# Editing a nanobody against a Legionella anti-anti-sigma factor

The starting design was a nanobody, a single antibody domain with three binding loops (CDR1 to CDR3), and it had no reliably modelled position on its target. That target was an anti-anti-sigma factor from Legionella, possibly just one domain of it.

Target: MNSSSFIPAEHLLFTTVEAERKRLLDYCCSSTGKLLTIDLNKVSQCDSAGLAFLIEFKRLARIYNKQGKIKGITNAIFALAEFCGVDQILVEEHQE

Starting nanobody: EVQLVESGGGLVQAGGSLRLSCVASGIGADLSAAAWYRQPPGNERDWVATILRDFTDYADSVKGRFTVSRDNAKNTLYLQMNSLEPEDTATYYCWDIRKDIWGQGTLVTVSS

Here is the predicted structure of the unmutated complex.
Amino acid sequence: MNSSSFIPAEHLLFTTVEAERKRLLDYCCSSTGKLLTIDLNKVSQCDSAGLAFLIEFKRLARIYNKQGKIKGITNAIFALAEFCGVDQILVEEHQE
Amino acid sequence: EVQLVESGGGLVQAGGSLRLSCVASGIGADLSAAAWYRQPPGNERDWVATILRDFTDYADSVKGRFTVSRDNAKNTLYLQMNSLEPEDTATYYCWDIRKDIWGQGTLVTVSS
């Protein structure tokens, strides 16, 4: 059936991520495959709150015993993740 | 090798305060990227707060009441919880994001 990607709103910011977290929980709970994917293609702004949201996605995927993949990580998002010491978790893949 | 031990939980009246501690021990212990989560009775584990280097962020339900901080010299993460409400009743867990390890949890009960 549907092995769909989660597509966040354009802004992953302190002011917007709480609504996105609820949508993410629904996505992670309802997905039937072993792969959960966030597609950042539409995301134009991401601050540290947005980064924490992406980390929560990785945790949720692990809780549901699934692989969490993040696509479309921009240089800006990666630089922020490197600054915070969490770049490895964002790009880590569990399929070999 | 790294272990996390939470403490500071207990019974407190609504409106009261508690400070939780999460002590990281072992070779390579480092809480530079860490988070607090909580699991209310009969519910799933919910995000509370995250600290990434000097950045902190909080769930809307605790903003302005809870403060996360870290003491690098003691390898300890703190969660200061003020203006506690019965809805804050939960087992609180510490997560070392970089090493992907969790503590055992500390129970907080907020009475009427």

All structures and binding outcomes here were predicted by computer, and none was measured. Each candidate carried edits to the template, meaning the best nanobody so far, and was compared with it. Residues are numbered sequentially along each chain, without an antibody numbering scheme.

## T50S/I97P

The first candidate trimmed Thr50 in CDR2 to serine and replaced Ile97 in CDR3 with proline. Neither original residue had a known partner. The pair was computed to be unfavorable, and the nanobody's placement stayed uncertain.

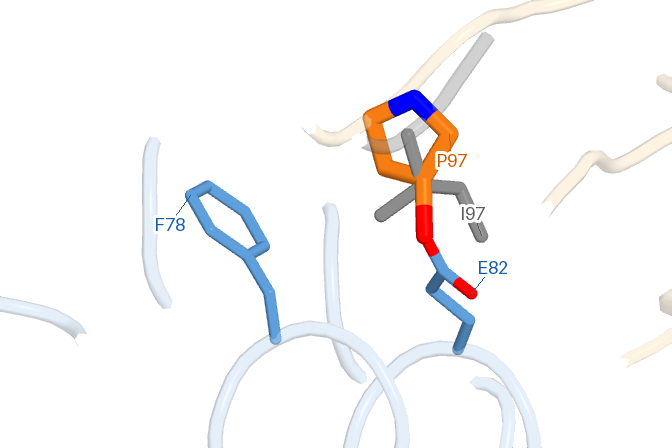
I97P near target Phe78 and Glu82, with the old binder laid onto the new pose, the old side chain gray, the new one orange and target residues blue. Each close-up shows one of several predicted models, with close polar atoms joined by dashes; some don't hold up in repeat predictions, and the text doesn't count them.

## L52T/R98N

Leu52 in CDR2 became threonine and Arg98 in CDR3 became asparagine, both without established contacts. Removing this greasy side chain and positive charge together was computed to be unfavorable. No dependable pose emerged to show why.

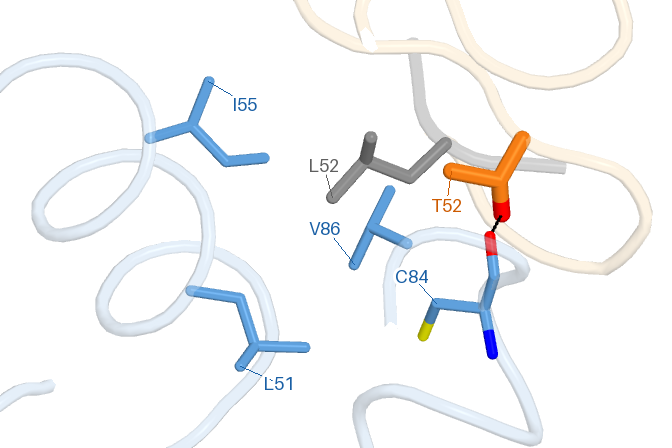
L52T with target Leu51, Ile55, Cys84 and Val86.

## W95L

Trp95 in CDR3, whose partners were unknown, gave way to the smaller leucine. The computed effect was unfavorable. Losing the broad indole ring may have cost packing surface, though the complex was too uncertain to tell.

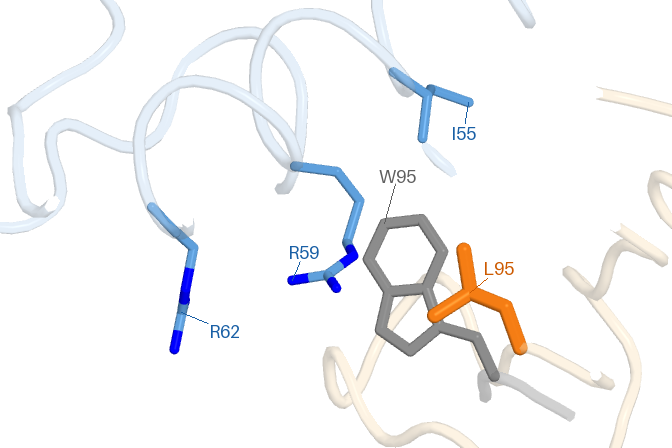
W95L with target Ile55, Arg59 and Arg62.

## L52K/I97V

This candidate put a charged lysine at Leu52 and shortened Ile97 to valine, again at positions with no assignable contacts. It was computed to be unfavorable and found no settled orientation.

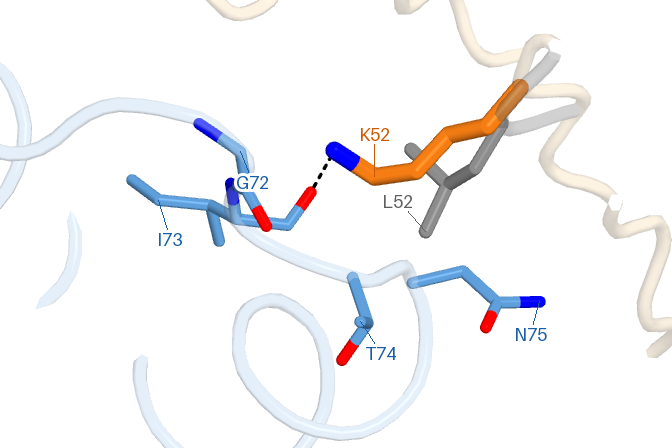
L52K near target Gly72, Ile73, Thr74 and Asn75, with the old binder laid onto the new pose.

## T50P/F55A

Two CDR2 residues with undefined partners changed, Thr50 to proline and Phe55 to alanine. The computation returned an unfavorable result. Proline restricts the backbone and alanine lacks the ring, but without a credible pose neither could be blamed.

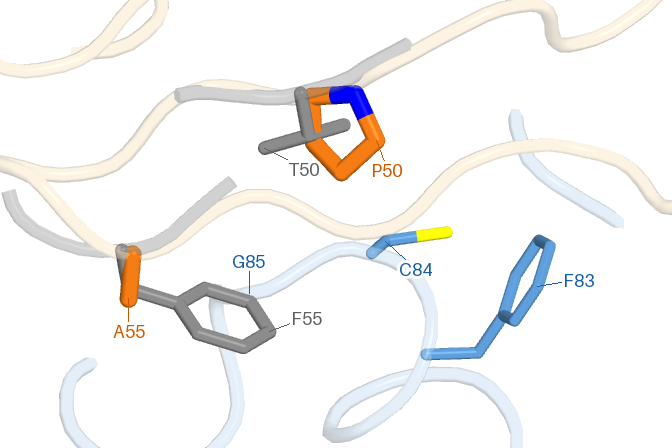
F55A and T50P with target Phe83, Cys84 and Gly85, the old binder laid onto the new pose.

## F55M/D100A

Phe55 became a flexible methionine, while Asp100 in CDR3 lost its charge to alanine. What either had touched was unclear. Together the edits were computed to be unfavorable, with no trustworthy contacts to explain it.

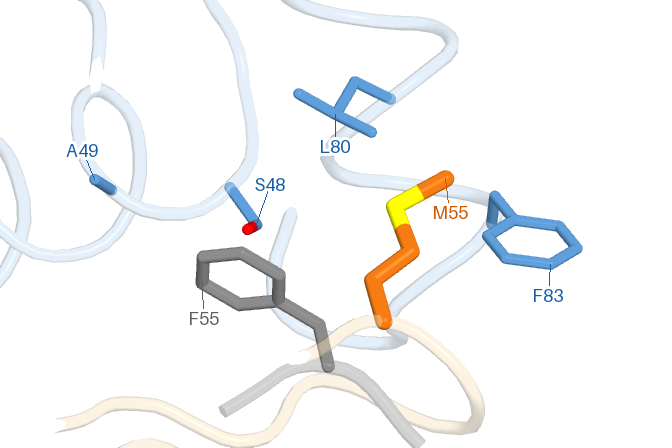
F55M with target Ser48, Ala49, Leu80 and Phe83.

## A33V/L52F

Ala33 in CDR1 and Leu52, neither yet placed against the target, grew to valine and phenylalanine. The added hydrophobic bulk was computed to be unfavorable, and the binding geometry remained unresolved.

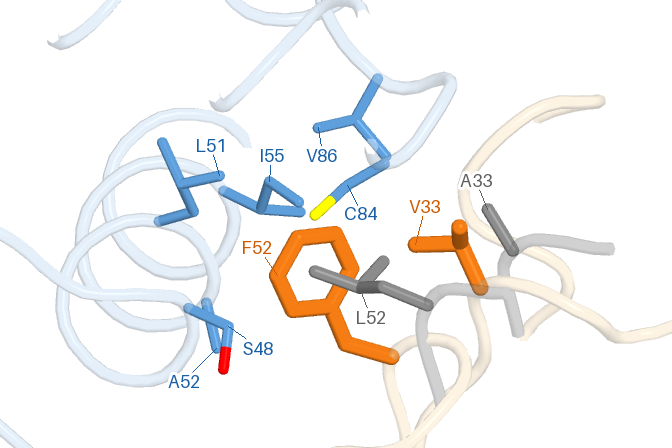
L52F and A33V with target Ser48, Leu51, Ala52, Ile55, Cys84 and Val86.

## R98L

Arg98, with no identified partner, was changed on its own to leucine. Trading charge for hydrocarbon here was computed to be unfavorable, for reasons the uncertain structure did not reveal.

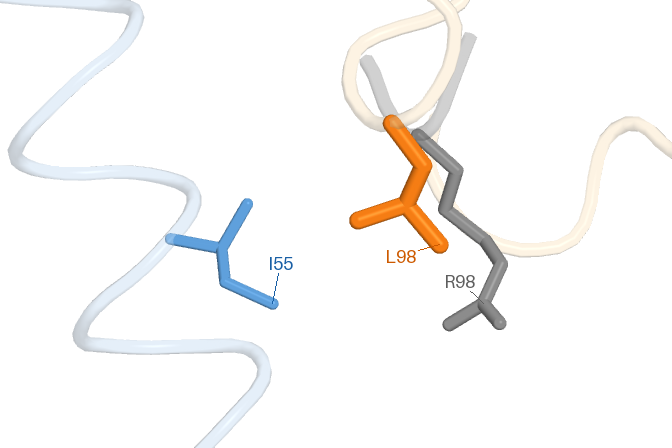
R98L near target Ile55, with the old binder laid onto the new pose.

## R53Y/F55M

In CDR2, tyrosine replaced Arg53 and methionine replaced Phe55, with no firm contacts to start from. This combination was computed to be unfavorable. It yielded no interface clear enough to interpret.

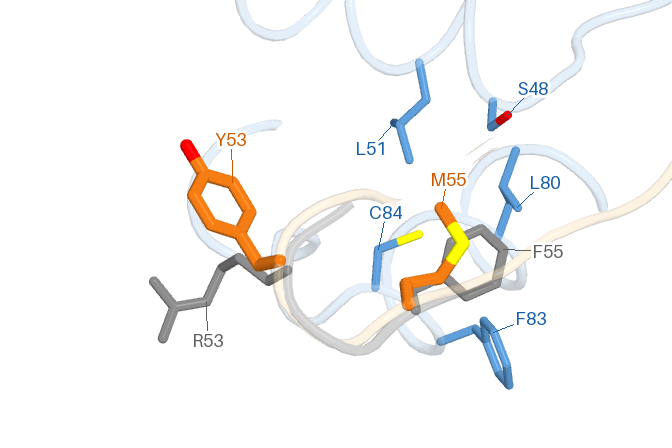
F55M and R53Y with target Ser48, Leu51, Leu80, Phe83 and Cys84, the old binder laid onto the new pose.

## T50W

Thr50, its surroundings on the target undefined, became tryptophan, the largest side chain. The edit was computed to be unfavorable. A big ring at this position did not by itself anchor the nanobody.

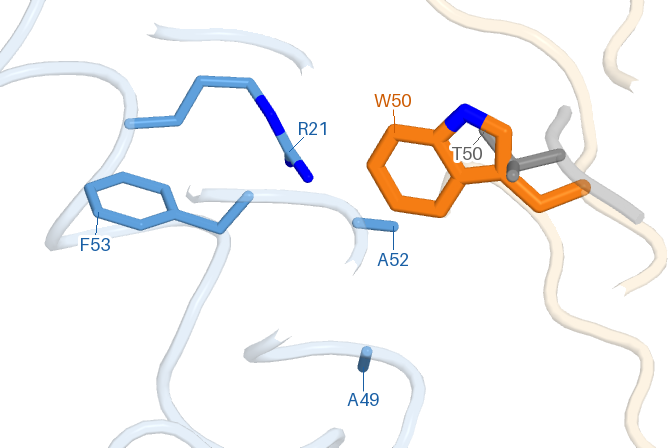
T50W with target Arg21, Ala49, Ala52 and Phe53.

## R53Y/F55Y

Arg53 and Phe55, both lacking known contacts, became tyrosines. The computed outcome was unfavorable even though position 55 kept a ring. The pose stayed doubtful, and the starting design remained the template.

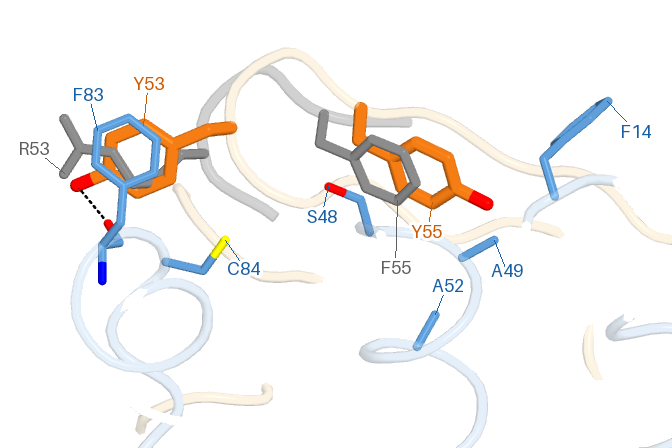
F55Y and R53Y with target Phe14, Ser48, Ala49, Ala52, Phe83 and Cys84.

## D57Y

Asp57 in CDR2, which had no dependable contacts, was replaced by tyrosine. This edit was computed to be favorable, and the candidate became the template.

The nanobody now took a defined position, with Tyr57 resting against the target's Phe14 and Ala49. An aromatic ring can cover such nonpolar groups, whereas a carboxylate pays a price for leaving water beside them. That difference probably helped settle the complex.

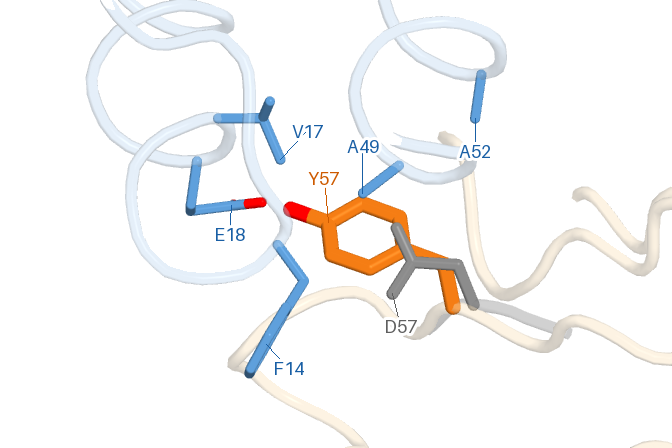
D57Y with target Phe14, Val17, Glu18, Ala49 and Ala52.

## D54G/F55R

Asp54 in CDR2 became glycine and Phe55 became arginine. In the new template, Asp54 made no lasting contact, while Phe55 lay against the target's Ser48, Phe83 and Cys84. The pair was computed to be strongly unfavorable, and the defined pose disappeared. A charge on that largely nonpolar patch was a plausible cause, though the glycine could have contributed.

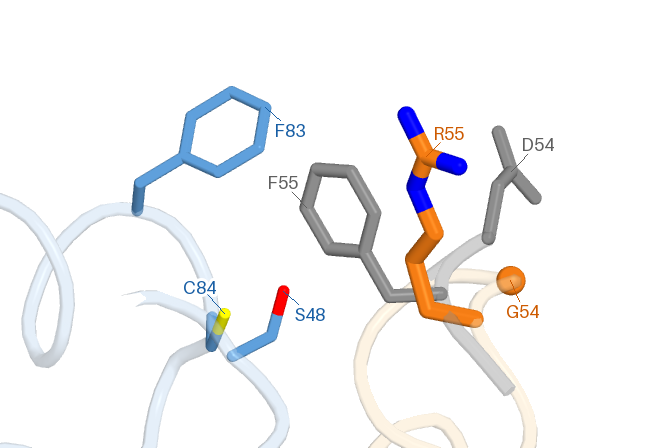
F55R and D54G with target Ser48, Phe83 and Cys84.

## F55T/W95M

Threonine replaced Phe55 on that same patch, and methionine replaced Trp95, which had leaned on the target's Ile55 and Arg59. The computed effect was unfavorable by a wide margin, leaving no reliable pose. Two separate parts of the interface had each lost a ring, so the cost could not be apportioned.

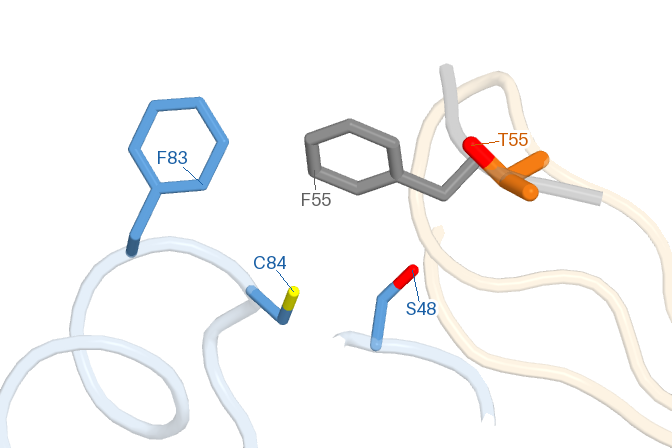
F55T with target Ser48, Phe83 and Cys84.

## F55R

Here arginine alone displaced Phe55 from target Ser48, Phe83 and Cys84. It was computed to be unfavorable, though less severely than when paired with D54G. This single edit was enough to unsettle the pose, suggesting that the patch suited a nonpolar ring better than a long, charged chain.

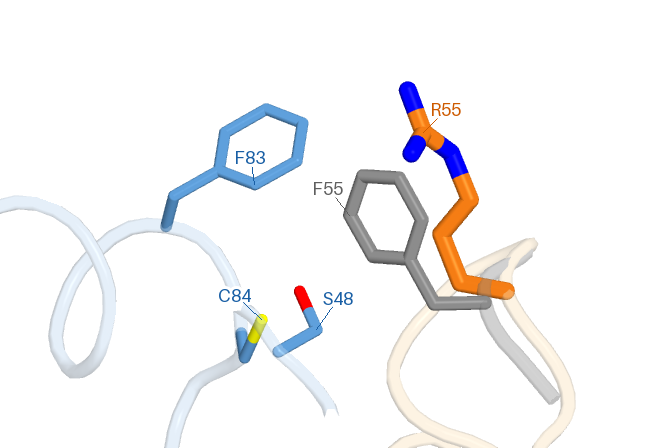
F55R with target Ser48, Phe83 and Cys84.

## L52T

The nanobody's Leu52, nestled against target Leu51, Ile55 and Cys84, was changed to threonine. The result was computed to be highly unfavorable, and the nanobody lost its clear placement. Threonine is shorter and carries a hydroxyl, so it probably filled this hydrophobic site poorly. Lysine and phenylalanine had also appeared here in unfavorable candidates, but only alongside other edits.

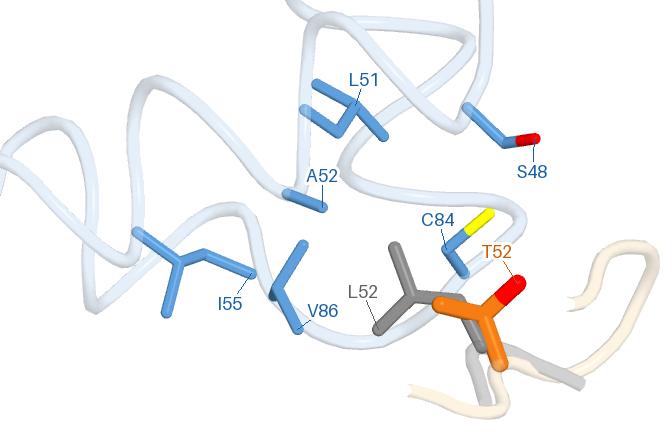
L52T with target Ser48, Leu51, Ala52, Ile55, Cys84 and Val86, the variant laid onto the earlier design's pose.

## T50F/D54G

Thr50, which touched the target's Ala52, became phenylalanine, and Asp54, which had no steady partner, became glycine. This candidate was computed to be strongly favorable and took over as the template, keeping Tyr57.

Phe50 reached both Ala52 and Ile55 of the target, while Gly54 made no persistent contact. In the nanobody's framework, Trp47 gained packing against target Val17 and Glu18 and a hydrogen bond to Glu18, while Tyr37 lost its hydrogen bond to target Arg59.

The new ring may have extended the hydrophobic core, and glycine may have let the loop turn more easily. Neither edit was tried alone, so the credit belonged to the pair. Size was unlikely to be the whole explanation, given the result for T50W in the starting design.

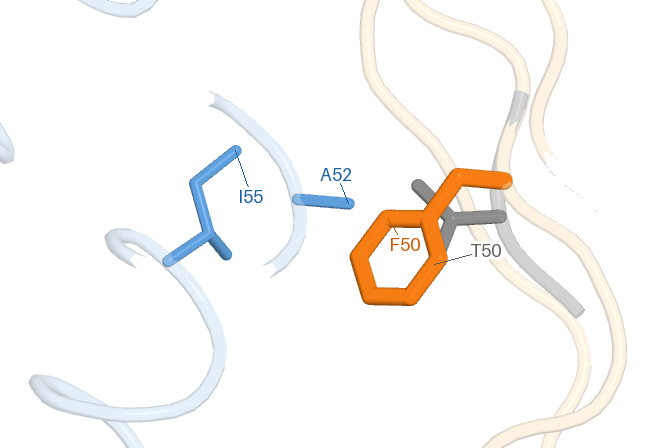
T50F with target Ala52 and Ile55.

## D100N

Asp100 packed against the target's Arg62 and formed a salt bridge with it. Its replacement by asparagine, similar in shape but uncharged, was computed to be about neutral, and the template was kept. Asn100 retained the packing without the salt bridge. The charge pair apparently added little, perhaps because water competed for both partners.

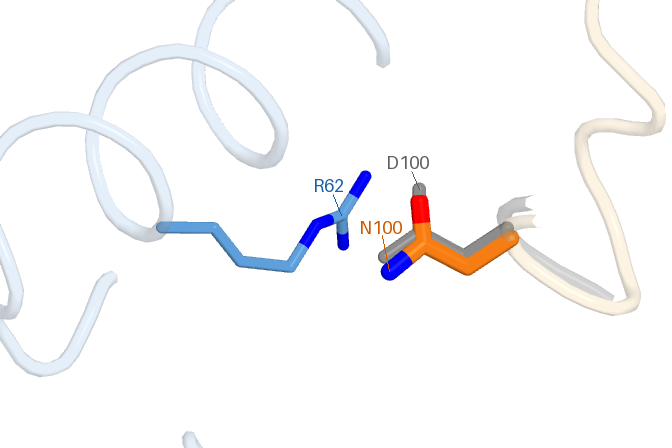
D100N with target Arg62.

## F50P

Proline replaced Phe50, which had spanned target Ala52 and Ile55. The substitution was computed to be unfavorable. Pro50 touched only Ala52, and two neighbors loosened as well: the nanobody's Phe55 lost target Cys84, and its Tyr57 lost target Ala52. This fitted a role for the phenyl ring, although proline might also have distorted the backbone supporting CDR2.

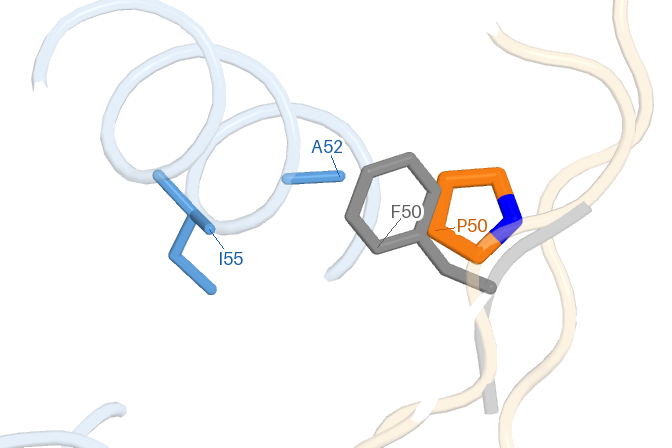
F50P with target Ala52 and Ile55.

## The resulting design

The best design overall carried T50F/D54G/D57Y. It was computed to be far more favorable than the start and had a confidently predicted interface.

Final nanobody: EVQLVESGGGLVQAGGSLRLSCVASGIGADLSAAAWYRQPPGNERDWVAFILRGFTYYADSVKGRFTVSRDNAKNTLYLQMNSLEPEDTATYYCWDIRKDIWGQGTLVTVSS

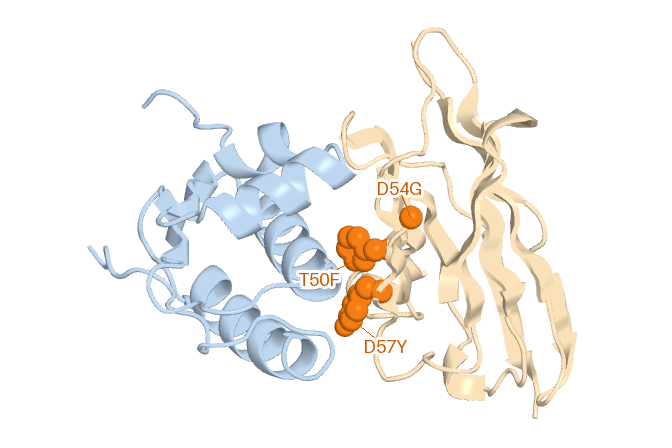
The whole final complex, with the target pale blue, the binder pale orange and the side chains that differ from the start as orange spheres.

## What this target wants from a binder

The predictions favored hydrophobic coverage of a mostly helical surface, supplied largely by CDR2. They supported leucine at binder position 52, against target Leu51, Ile55 and Cys84, and phenylalanine at 55, against target Ser48, Leu80, Phe83 and Cys84. Tyrosine suited position 57, where in the final model it covered target Val17, Ala49 and Ala52 and hydrogen-bonded to Glu18. Phenylalanine at 50, over target Ala52 and Ile55, was favored in company with glycine at 54.

Around this core, the binder's Trp95 and Ile97 also met target Ile55, and framework Trp47 spread across the target's Val17, Glu18, Arg21, Ala52, Phe53 and Glu56. Polar links ran from binder Tyr37 to target Glu56, binder Asp46 to target Arg21, and binder Arg53 to the backbone of target Phe83, though their individual worth was untested. The charge at binder position 100 appeared dispensable.

The predictions argued against threonine at binder position 52, arginine at 55, proline at 50 and aspartate at 57. Leucine at 95 or 98 and tryptophan at 50 were also disfavored, though only in the poorly placed starting design. Overall, the computed preference was for well-fitted nonpolar and aromatic side chains at the center, with charges kept toward the edges.